# A nanobody against an RNA polymerase sigma factor 70 region 1.1 domain-containing protein

Target, the sigma factor 70 region 1.1 domain-containing protein from Chloroflexota: MSEQPSAPHELASPLARLFHIARQQGYLTYDDILAVMPEPDQDLDQLDRLYAALLAAGIPYGDASAFDEGAK

Starting nanobody (VHH), numbered sequentially along its chain: QVQLVETGGGLVQAGGSLRLSCAASGNSFISIGMGWYRQAPGKQRELVAAILLSGSTIYADSVQGRFTISRDNAKNAVYLQMNSLTPEDTAVYFCNAHILYSGEHYTFGEYWGQGTQVTVSS

Predicted starting complex, target first:
């Protein structure tokens, strides 16, 4: 019931799902990207659009160790 | 594994132009995003411009219309044409690249150049 996609992140592209994670966390890790996009070189346009959205939103992305104080 | 080599900084009079260049060297990688950041004394490093693999560009508001970023994917190089420079553009400019290695395992990396000084005199 609480899993409703709306413009929805669960039925949307990996791009939309990753951006949702990034907004919730305040950052996005490379491992987050690989978990949703396990073969990122198969759709470089999608990866490109993700990076564009993160840069436009000012959301940092990188290795998990860069966000250690906020990570689990 | 990846080295970023920057050229093109220097001293210029207000109203002038400079062109920065940065090339990523190394093996077996895709440069997904490349860009330029700058840091003036006493200020935080800020994004100036980024260009993505598709050619999509992002600019800081303060440089929109004056700076143009471009890339050469075959050379893994990024360029920043800076026109109508003002003293507020004085900073160390850093090249940045986000790399994907797609061998047996997928690996991402982020790399920075050493920085090149741009000084705009009034």
């Amino acid at each position: 019931m609480s899993e409703q996609p709306s413009a929805p992140h669960e039925l949307a592209s990996p791009l939309a799902r990753l951006f949702h994670i990034a907004r919730q966390q305040g950052y996005l890790t490379y491992d987050d990207i690989l978990a949703v996009m396990p073969e990122p070189d198969q759709d470089l346009d999608q990866l490109d659009r993700l990076y564009a959205a993160l840069l436009a939103a000012g959301i940092p992305y990188g290795d998990a160790s860069a966000f250690d104080e906020g990570a689990k | 594994q990846v080295q970023l080599v920057e050229t093109g900084g220097g001293l210029v009079q207000a109203g002038g132009s400079l062109r920065l260049s940065c090339a990523a060297s190394g093996n077996s990688f895709i440069s997904i995003g490349m860009g330029w950041y700058r840091q003036a004394p006493g200020k935080q490093r800020e994004l100036v411009a980024a260009i993505l693999l598709s050619g999509s560009t992002i600019y800081a508001d303060s440089v929109q219309g004056r700076f143009t970023i471009s890339r050469d994917n075959a050379k893994n190089a990024v360029y920043l044409q800076m026109n109508s420079l003002t003293p507020e553009d004085t900073a160390v400019y850093f090249c940045n690249a986000h790399i994907l290695y797609s061998g047996e395992h997928y690996t991402f990396g982020e790399y920075w150049g050493q920085g090149t000084q741009v000084t705009v005199s009034s």

All structures and binding outcomes described here are computed, and none is an experimental measurement.

## CDR1 and CDR3 near target Tyr51 and Pro40

The first design makes the substitution G33P in CDR1 and is predicted to strengthen binding. Gly33 has no lasting contact with the target, whereas Pro33 rests against Tyr51 on a target helix. Proline supplies a nonpolar ring that suits an aromatic face, and it may also stiffen the loop. In CDR3, the Gly109 backbone gains a hydrogen bond to target Tyr30, while Ser102 eases away from target Asp41. This design becomes the parent.

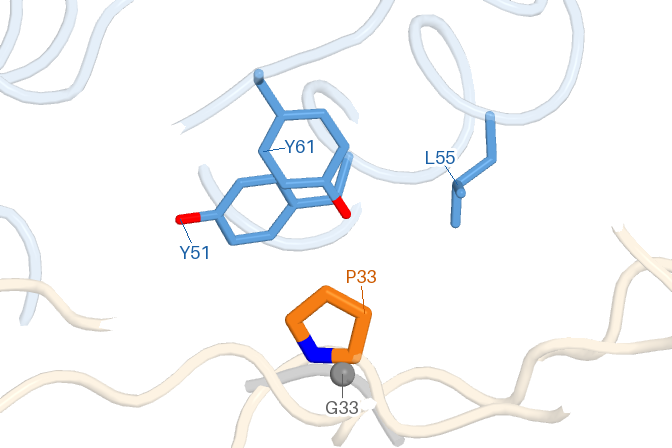
G33P beside target Tyr51, Leu55 and Tyr61, with the old side chain in gray, the new one in orange and target residues in blue. Here and below, any dashes link polar atoms that lie close in one sampled model; only those that persist from model to model count as bonds in the text.

With L100Y in CDR3, predicted affinity is essentially unchanged. Tyrosine lies against target Pro40 and Asp41 just as leucine does, so the larger ring finds no new partner. Nearby, binder Tyr106 loses its hydrogen bond to Asp41 and its packing with target Glu39 and Pro40. The parent keeps Leu100.

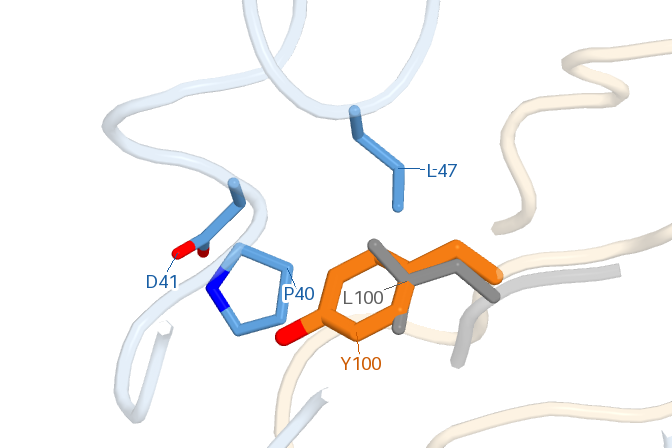
L100Y with target Pro40, Asp41 and Leu47.

Pairing H98N with S102T, both in CDR3, increases predicted affinity. Asn98 preserves the histidine's hydrogen bond to target Tyr30 and its contact with Tyr61, and it also packs against Tyr51. A compact amide may fit well among these tyrosines. Thr102, like the serine, only grazes target Asp41, and the Gly109 hydrogen bond disappears. The contacts point toward position 98, but the pair cannot be separated, and both are carried forward.

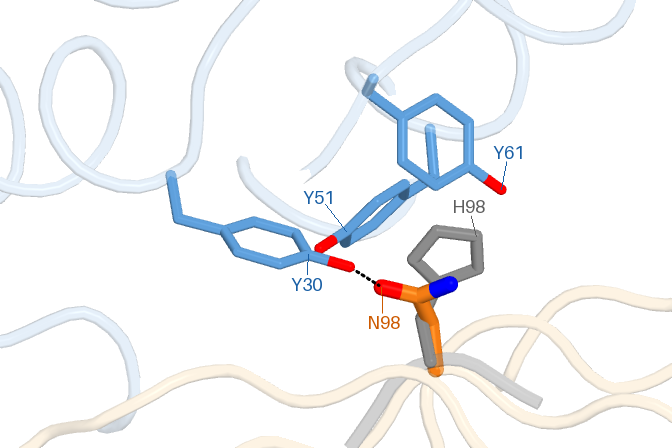
H98N among target Tyr30, Tyr51 and Tyr61.

## CDR2 and CDR3 along the target's helices

The next design combines S54K and I58G in CDR2 with Y106F in CDR3, and it is predicted to weaken binding sharply. The complex cannot be modelled reliably, so only the parent's contacts offer clues. There, Ser54 hydrogen-bonds to target Asp48, Ile58 covers target Ala52 and Leu55, and Tyr106 lies along target Glu39, Pro40 and Asp41, hydrogen-bonding to the aspartate. Glycine strips away a hydrophobic side chain, phenylalanine lacks the hydroxyl, and lysine may be too long for its site despite the acid nearby. Any of these could contribute, and the parent stays.

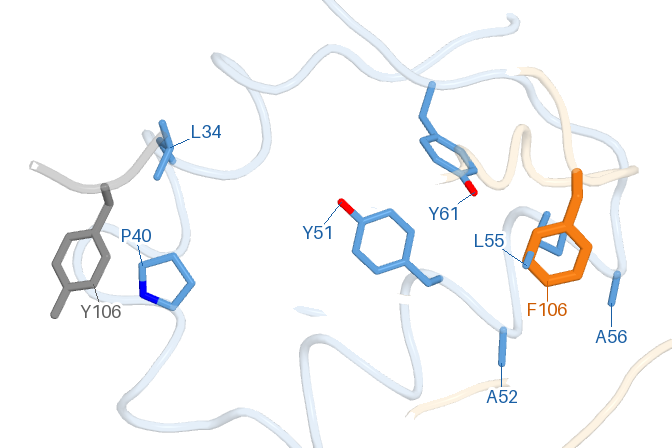
Y106F in the variant overlaid on the parent's pose, with target residues including Leu34, Pro40 and Tyr51.

N98M, L100W and F108I, all in CDR3, together bring a large decrease in predicted affinity. Again no trustworthy pose emerges. In the parent, Phe108 sits in a hydrophobic pocket formed by target Tyr30, Ile33, Leu34, Pro40, Leu47 and Tyr51, which isoleucine probably cannot fill. Methionine also gives up Asn98's hydrogen bond to Tyr30, and tryptophan adds considerable bulk where Leu100 meets Pro40 and Asp41. None of the three is kept.

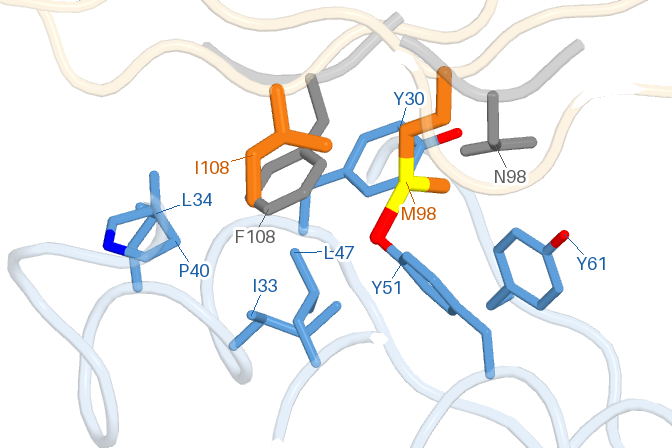
F108I and N98M with target Tyr30, Ile33, Leu34, Pro40, Leu47, Tyr51 and Tyr61.

A design carrying L52M and S56I in CDR2, plus G109V in CDR3, is predicted to strengthen binding. Met52 retains the leucine's packing on target Asp48, Tyr51 and Ala52 and stretches to Leu55, as a longer, flexible side chain can. Ile56 brushes target Asp48, Arg49 and Ala52, where serine makes no regular contact. Val109 loses the glycine's faint touch on target Tyr30. Binder Ile58 also shifts from target Ala52 toward Ala56. Broader nonpolar coverage of this helix is a plausible explanation, and all three substitutions enter the parent.

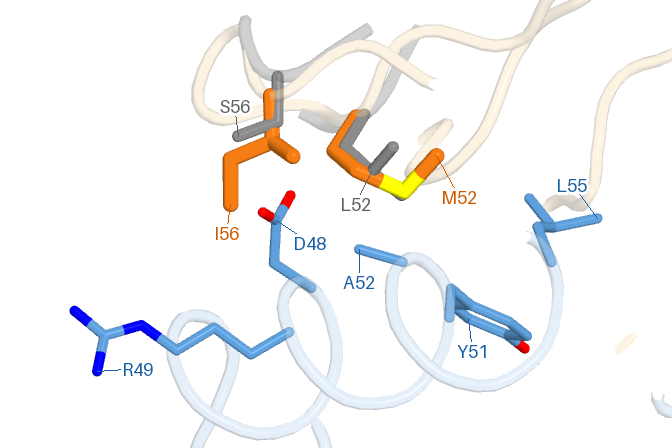
L52M and S56I with target Asp48, Arg49, Tyr51, Ala52 and Leu55.

Predicted affinity increases when L53R, S54G and I58V are made together in CDR2. Arg53 keeps the backbone hydrogen bond to target Asp48 and packs against target Leu44, bringing a positive charge to an acidic stretch. Gly54 gives up the serine's side-chain hydrogen bond to Asp48 but retains the backbone one, so the hydroxyl appears dispensable here. Val58, although smaller than isoleucine, touches target Ala52 as well as Leu55 and Ala56. Binder Ile56 now settles onto Asp48 and Arg49, suggesting that the loop as a whole fits the helix more closely. This becomes the parent.

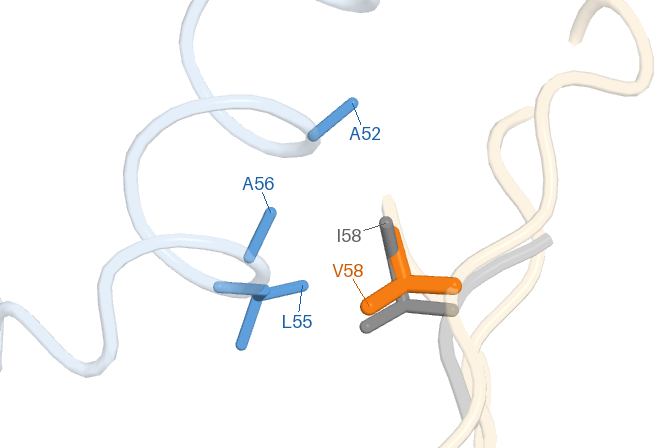
I58V with target Ala52, Leu55 and Ala56.

## The middle of CDR3

H105P leaves predicted affinity about where it was. Neither histidine nor proline makes a sustained contact with the target, and the loop seems to tolerate a more constrained backbone here. The parent retains His105.

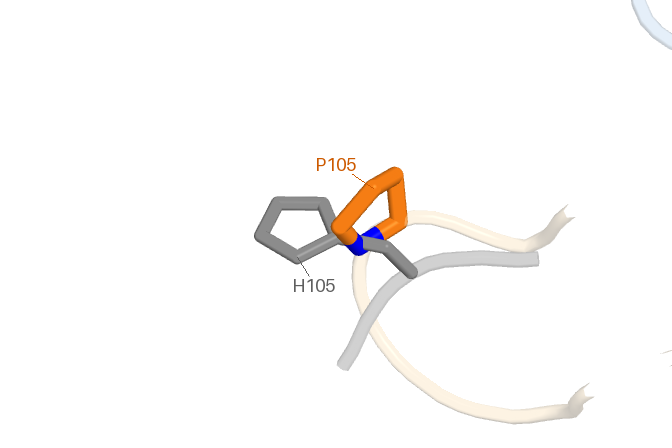
H105P, with no target residue near enough to be shown.

For Y101D, the prediction is likewise no appreciable change in binding. Both side chains stay clear of the target, which probably explains why swapping an aromatic ring for a negative charge matters so little, even opposite an acidic protein. Tyr101 stays.

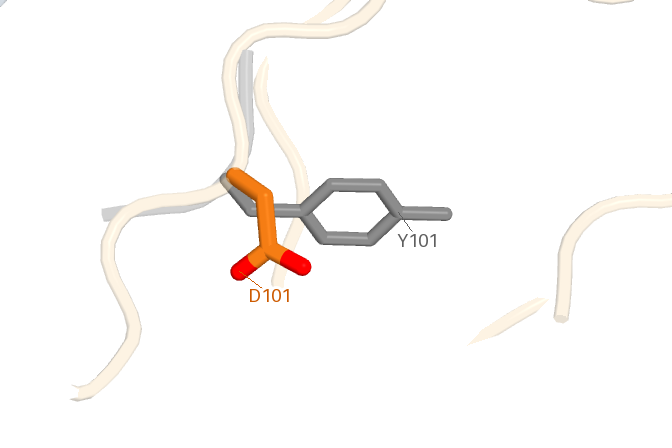
Y101D, which has no target residue within drawing range.

The substitution Y106P is predicted to neither strengthen nor weaken binding. Tyr106 packs along target Glu39, Pro40 and Asp41 and hydrogen-bonds to Asp41, while proline reaches only Pro40. Binder Asn98 picks up packing against target Tyr30, which may compensate in part. Even so, a residue with extensive contacts can evidently be replaceable. The parent is unchanged.

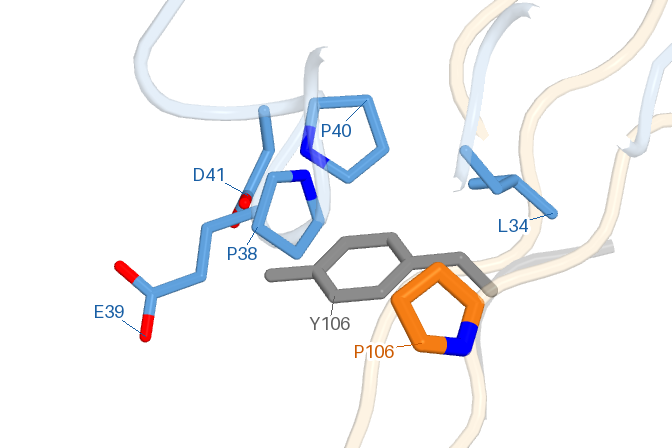
Y106P beside target Leu34, Pro38, Glu39, Pro40 and Asp41.

## The pocket lined by target Tyr30, Ile33 and Leu47

Combining I32L in CDR1 with F108Y in CDR3 is predicted to weaken binding. Leu32 meets target Leu47 and Tyr51 just as isoleucine does. Tyr108, however, keeps only Tyr30, Leu34 and Pro40 as target partners, losing Ile33, Leu47 and Tyr51. Binder Leu100 also parts from target Asp41. A hydroxyl is costly to bury among nonpolar groups and may stop the ring from seating fully, although F108Y is not tested alone. Neither substitution is adopted.

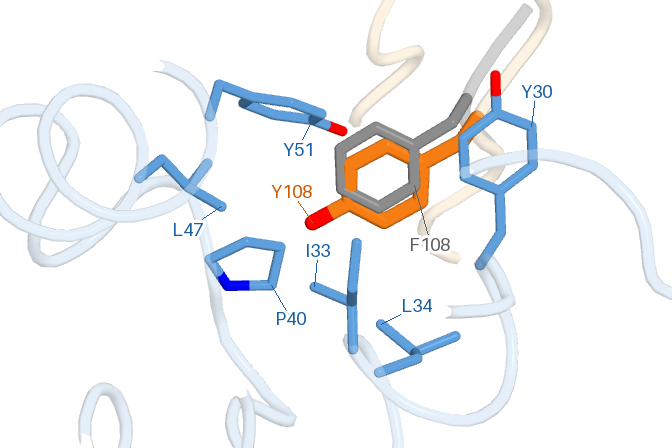
F108Y with target Tyr30, Ile33, Leu34, Pro40, Leu47 and Tyr51.

With M52Y and V58M in CDR2 and F108I in CDR3, predicted affinity decreases steeply. Tyr52 keeps the methionine's target partners, Asp48, Tyr51 and Ala52, while Met58 holds Leu55 and Ala56 but loses Ala52. Ile108 reaches only target Tyr30 and Leu34, leaving much of the pocket untouched. Elsewhere, binder Ile56 comes off target Asp48 and Arg49, and Asn98 loses a hydrogen bond to target Tyr51. An underfilled pocket and a crowded CDR2 may both be responsible. The parent stands.

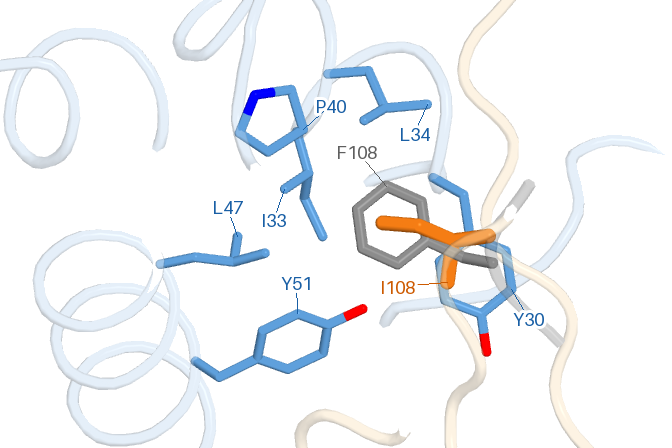
F108I with target Tyr30, Ile33, Leu34, Pro40, Leu47 and Tyr51.

R53H in CDR2, together with F108M and E110W in CDR3, is predicted to weaken binding greatly. His53 keeps the backbone hydrogen bond to target Asp48 but no longer reaches Leu44. Met108 touches target Tyr30, Ile33 and Pro40 while losing Leu34, Leu47 and Tyr51, so a flexible chain seems a poor stand-in for the flat ring. Where Glu110 only skims target Tyr30 and Tyr61, Trp110 packs on Tyr61 and hydrogen-bonds to its backbone and to Tyr30. These additions do not rescue the design, and it is set aside.

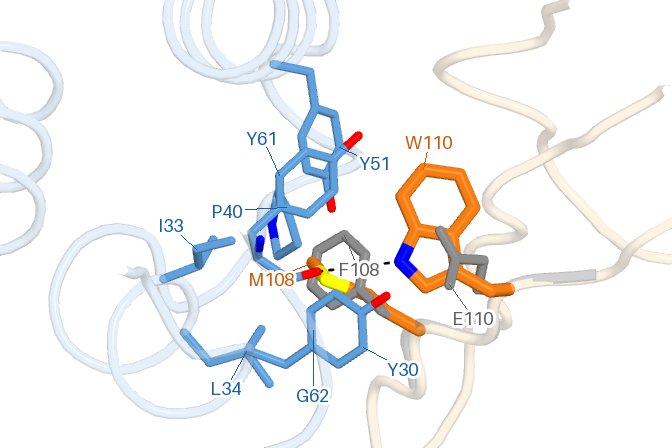
F108M and E110W with target residues including Tyr30, Ile33, Leu34, Pro40, Tyr51 and Tyr61.

Predicted affinity decreases for I32V in CDR1 combined with L100F and F108Y in CDR3. Val32 preserves the contacts with target Leu47 and Tyr51, and Phe100 adds Leu47 to the leucine's partners, Pro40 and Asp41. Tyr108 is left with just target Tyr30 and Leu34. Tyrosine again appears to fit the pocket less well than phenylalanine, and the larger residue at 100 may compete for the same space. The parent remains as it is.

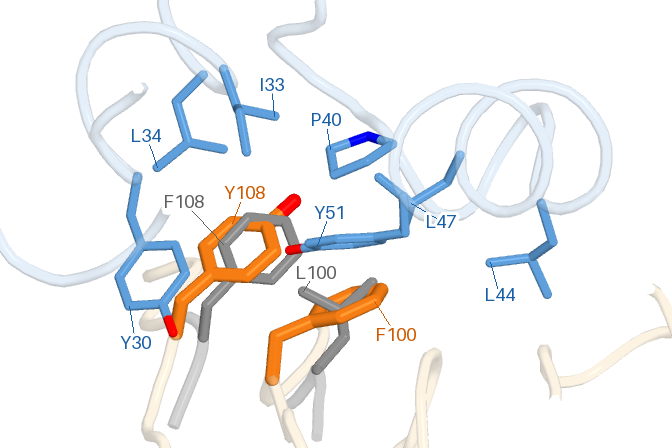
F108Y and L100F with target Tyr30, Ile33, Leu34, Pro40, Leu44, Leu47 and Tyr51.

## The rim of the interface

F29G and S31I in CDR1, along with T107R in CDR3, are predicted to strengthen binding. None of these positions touches the target consistently, before or after. Binder Arg53 gains packing against target Asp48 and Ile56 loses target Ala52, but these shifts hardly explain the result. Altered loop flexibility or added positive charge near an acidic target might play a part. All three are carried into the parent.

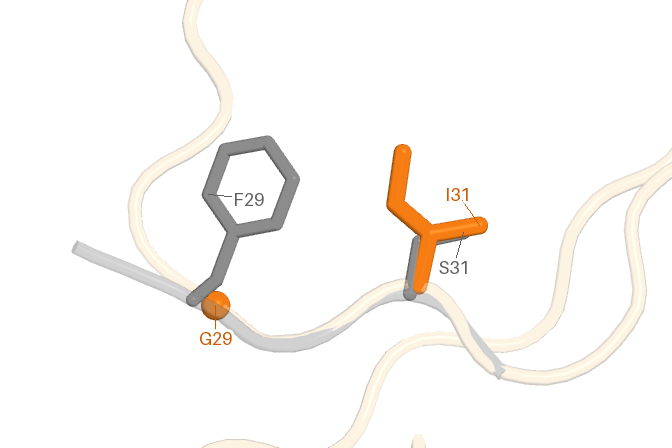
F29G and S31I, with no target residue close enough to appear.

Made in this parent, L100Y in CDR3 decreases predicted affinity. Tyrosine once more matches leucine's packing on target Pro40 and Asp41, while binder Tyr106 loses both its packing and its hydrogen bond with Asp41. The ring may crowd its neighbor. That is at best a partial explanation, because similar losses were tolerated with the earlier L100Y and with Y106P. The effect seems to depend on the surrounding sequence, and Leu100 is retained.

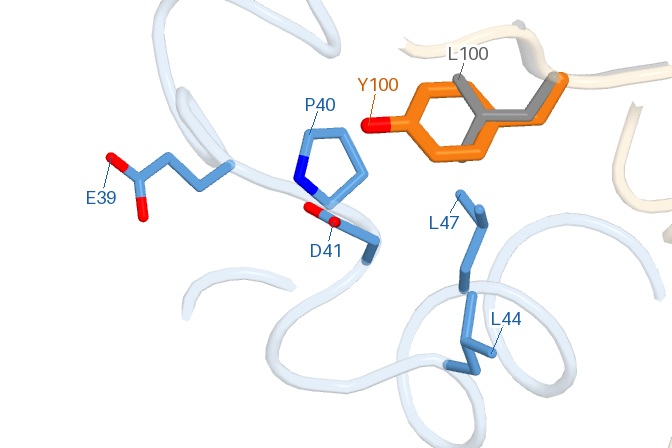
L100Y with target Glu39, Pro40, Asp41, Leu44 and Leu47.

I56E in CDR2, with N98L and T102Y in CDR3, makes little difference to predicted affinity. Glu56 contacts target Ala52 in place of Asp48 and Arg49, without forming a salt bridge to the arginine. Leu98 trades the asparagine's hydrogen bonds to target Tyr30 and Tyr51 for packing against both, and Tyr102 meets target Asp41 as threonine does. Binder Ile32 loses its contact with Tyr51. Nonpolar packing may be able to replace hydrogen bonding at 98, though opposing effects could also be cancelling. The parent is kept.

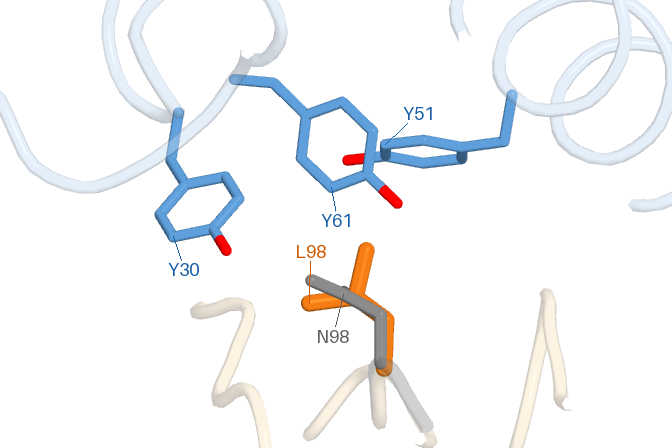
N98L among target Tyr30, Tyr51 and Tyr61.

## The assembled interface

The best design is the parent formed by adding F29G, S31I and T107R. It also carries G33P, L52M, L53R, S54G, S56I, I58V, H98N, S102T and G109V. Its interface is modelled with confidence, and its predicted affinity is far higher than that of the starting nanobody.

Final sequence: QVQLVETGGGLVQAGGSLRLSCAASGNSGIIIPMGWYRQAPGKQRELVAAIMRGGITVYADSVQGRFTISRDNAKNAVYLQMNSLTPEDTAVYFCNANILYTGEHYRFVEYWGQGTQVTVSS

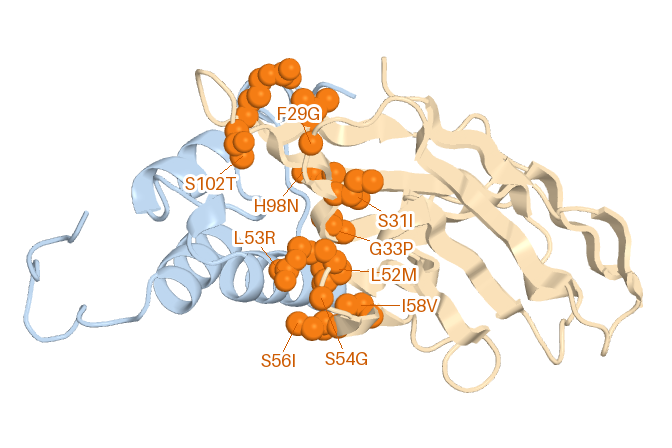
The whole final complex, with the target in pale blue, the binder in pale orange and side chains that differ from the start as orange spheres.

The predictions favor, above all, keeping Phe108 in the target pocket of Tyr30, Ile33, Leu34, Pro40, Leu47 and Tyr51. Every design with tyrosine, isoleucine or methionine there is predicted to bind more weakly, although each also carries other substitutions. Around target Tyr51, they favor compact binder side chains: nonpolar Ile32 and Pro33, with Asn98 hydrogen-bonding to Tyr30 and Tyr51. Of these, only Pro33 is supported by a substitution made alone.

Along the target helix from Leu44 to Ala56, the favored CDR2 offers nonpolar side chains of moderate size at Met52, Ile56 and Val58, and backbone hydrogen bonding from Gly54 to Asp48. A long, basic residue suits position 53: in the final model, Arg53 packs on target Leu44 and forms salt bridges with Asp45 and Asp48.

The predictions argue against underfilling the pocket at binder position 108 or putting a hydroxyl into it. They also give no support to an aromatic ring at 100, where leucine suffices against target Pro40 and Asp41, and they suggest caution with glycine or methionine at 58. Binder positions 101, 105 and 106 each tolerate the one substitution tested there alone, making them the likeliest places to have room for variation.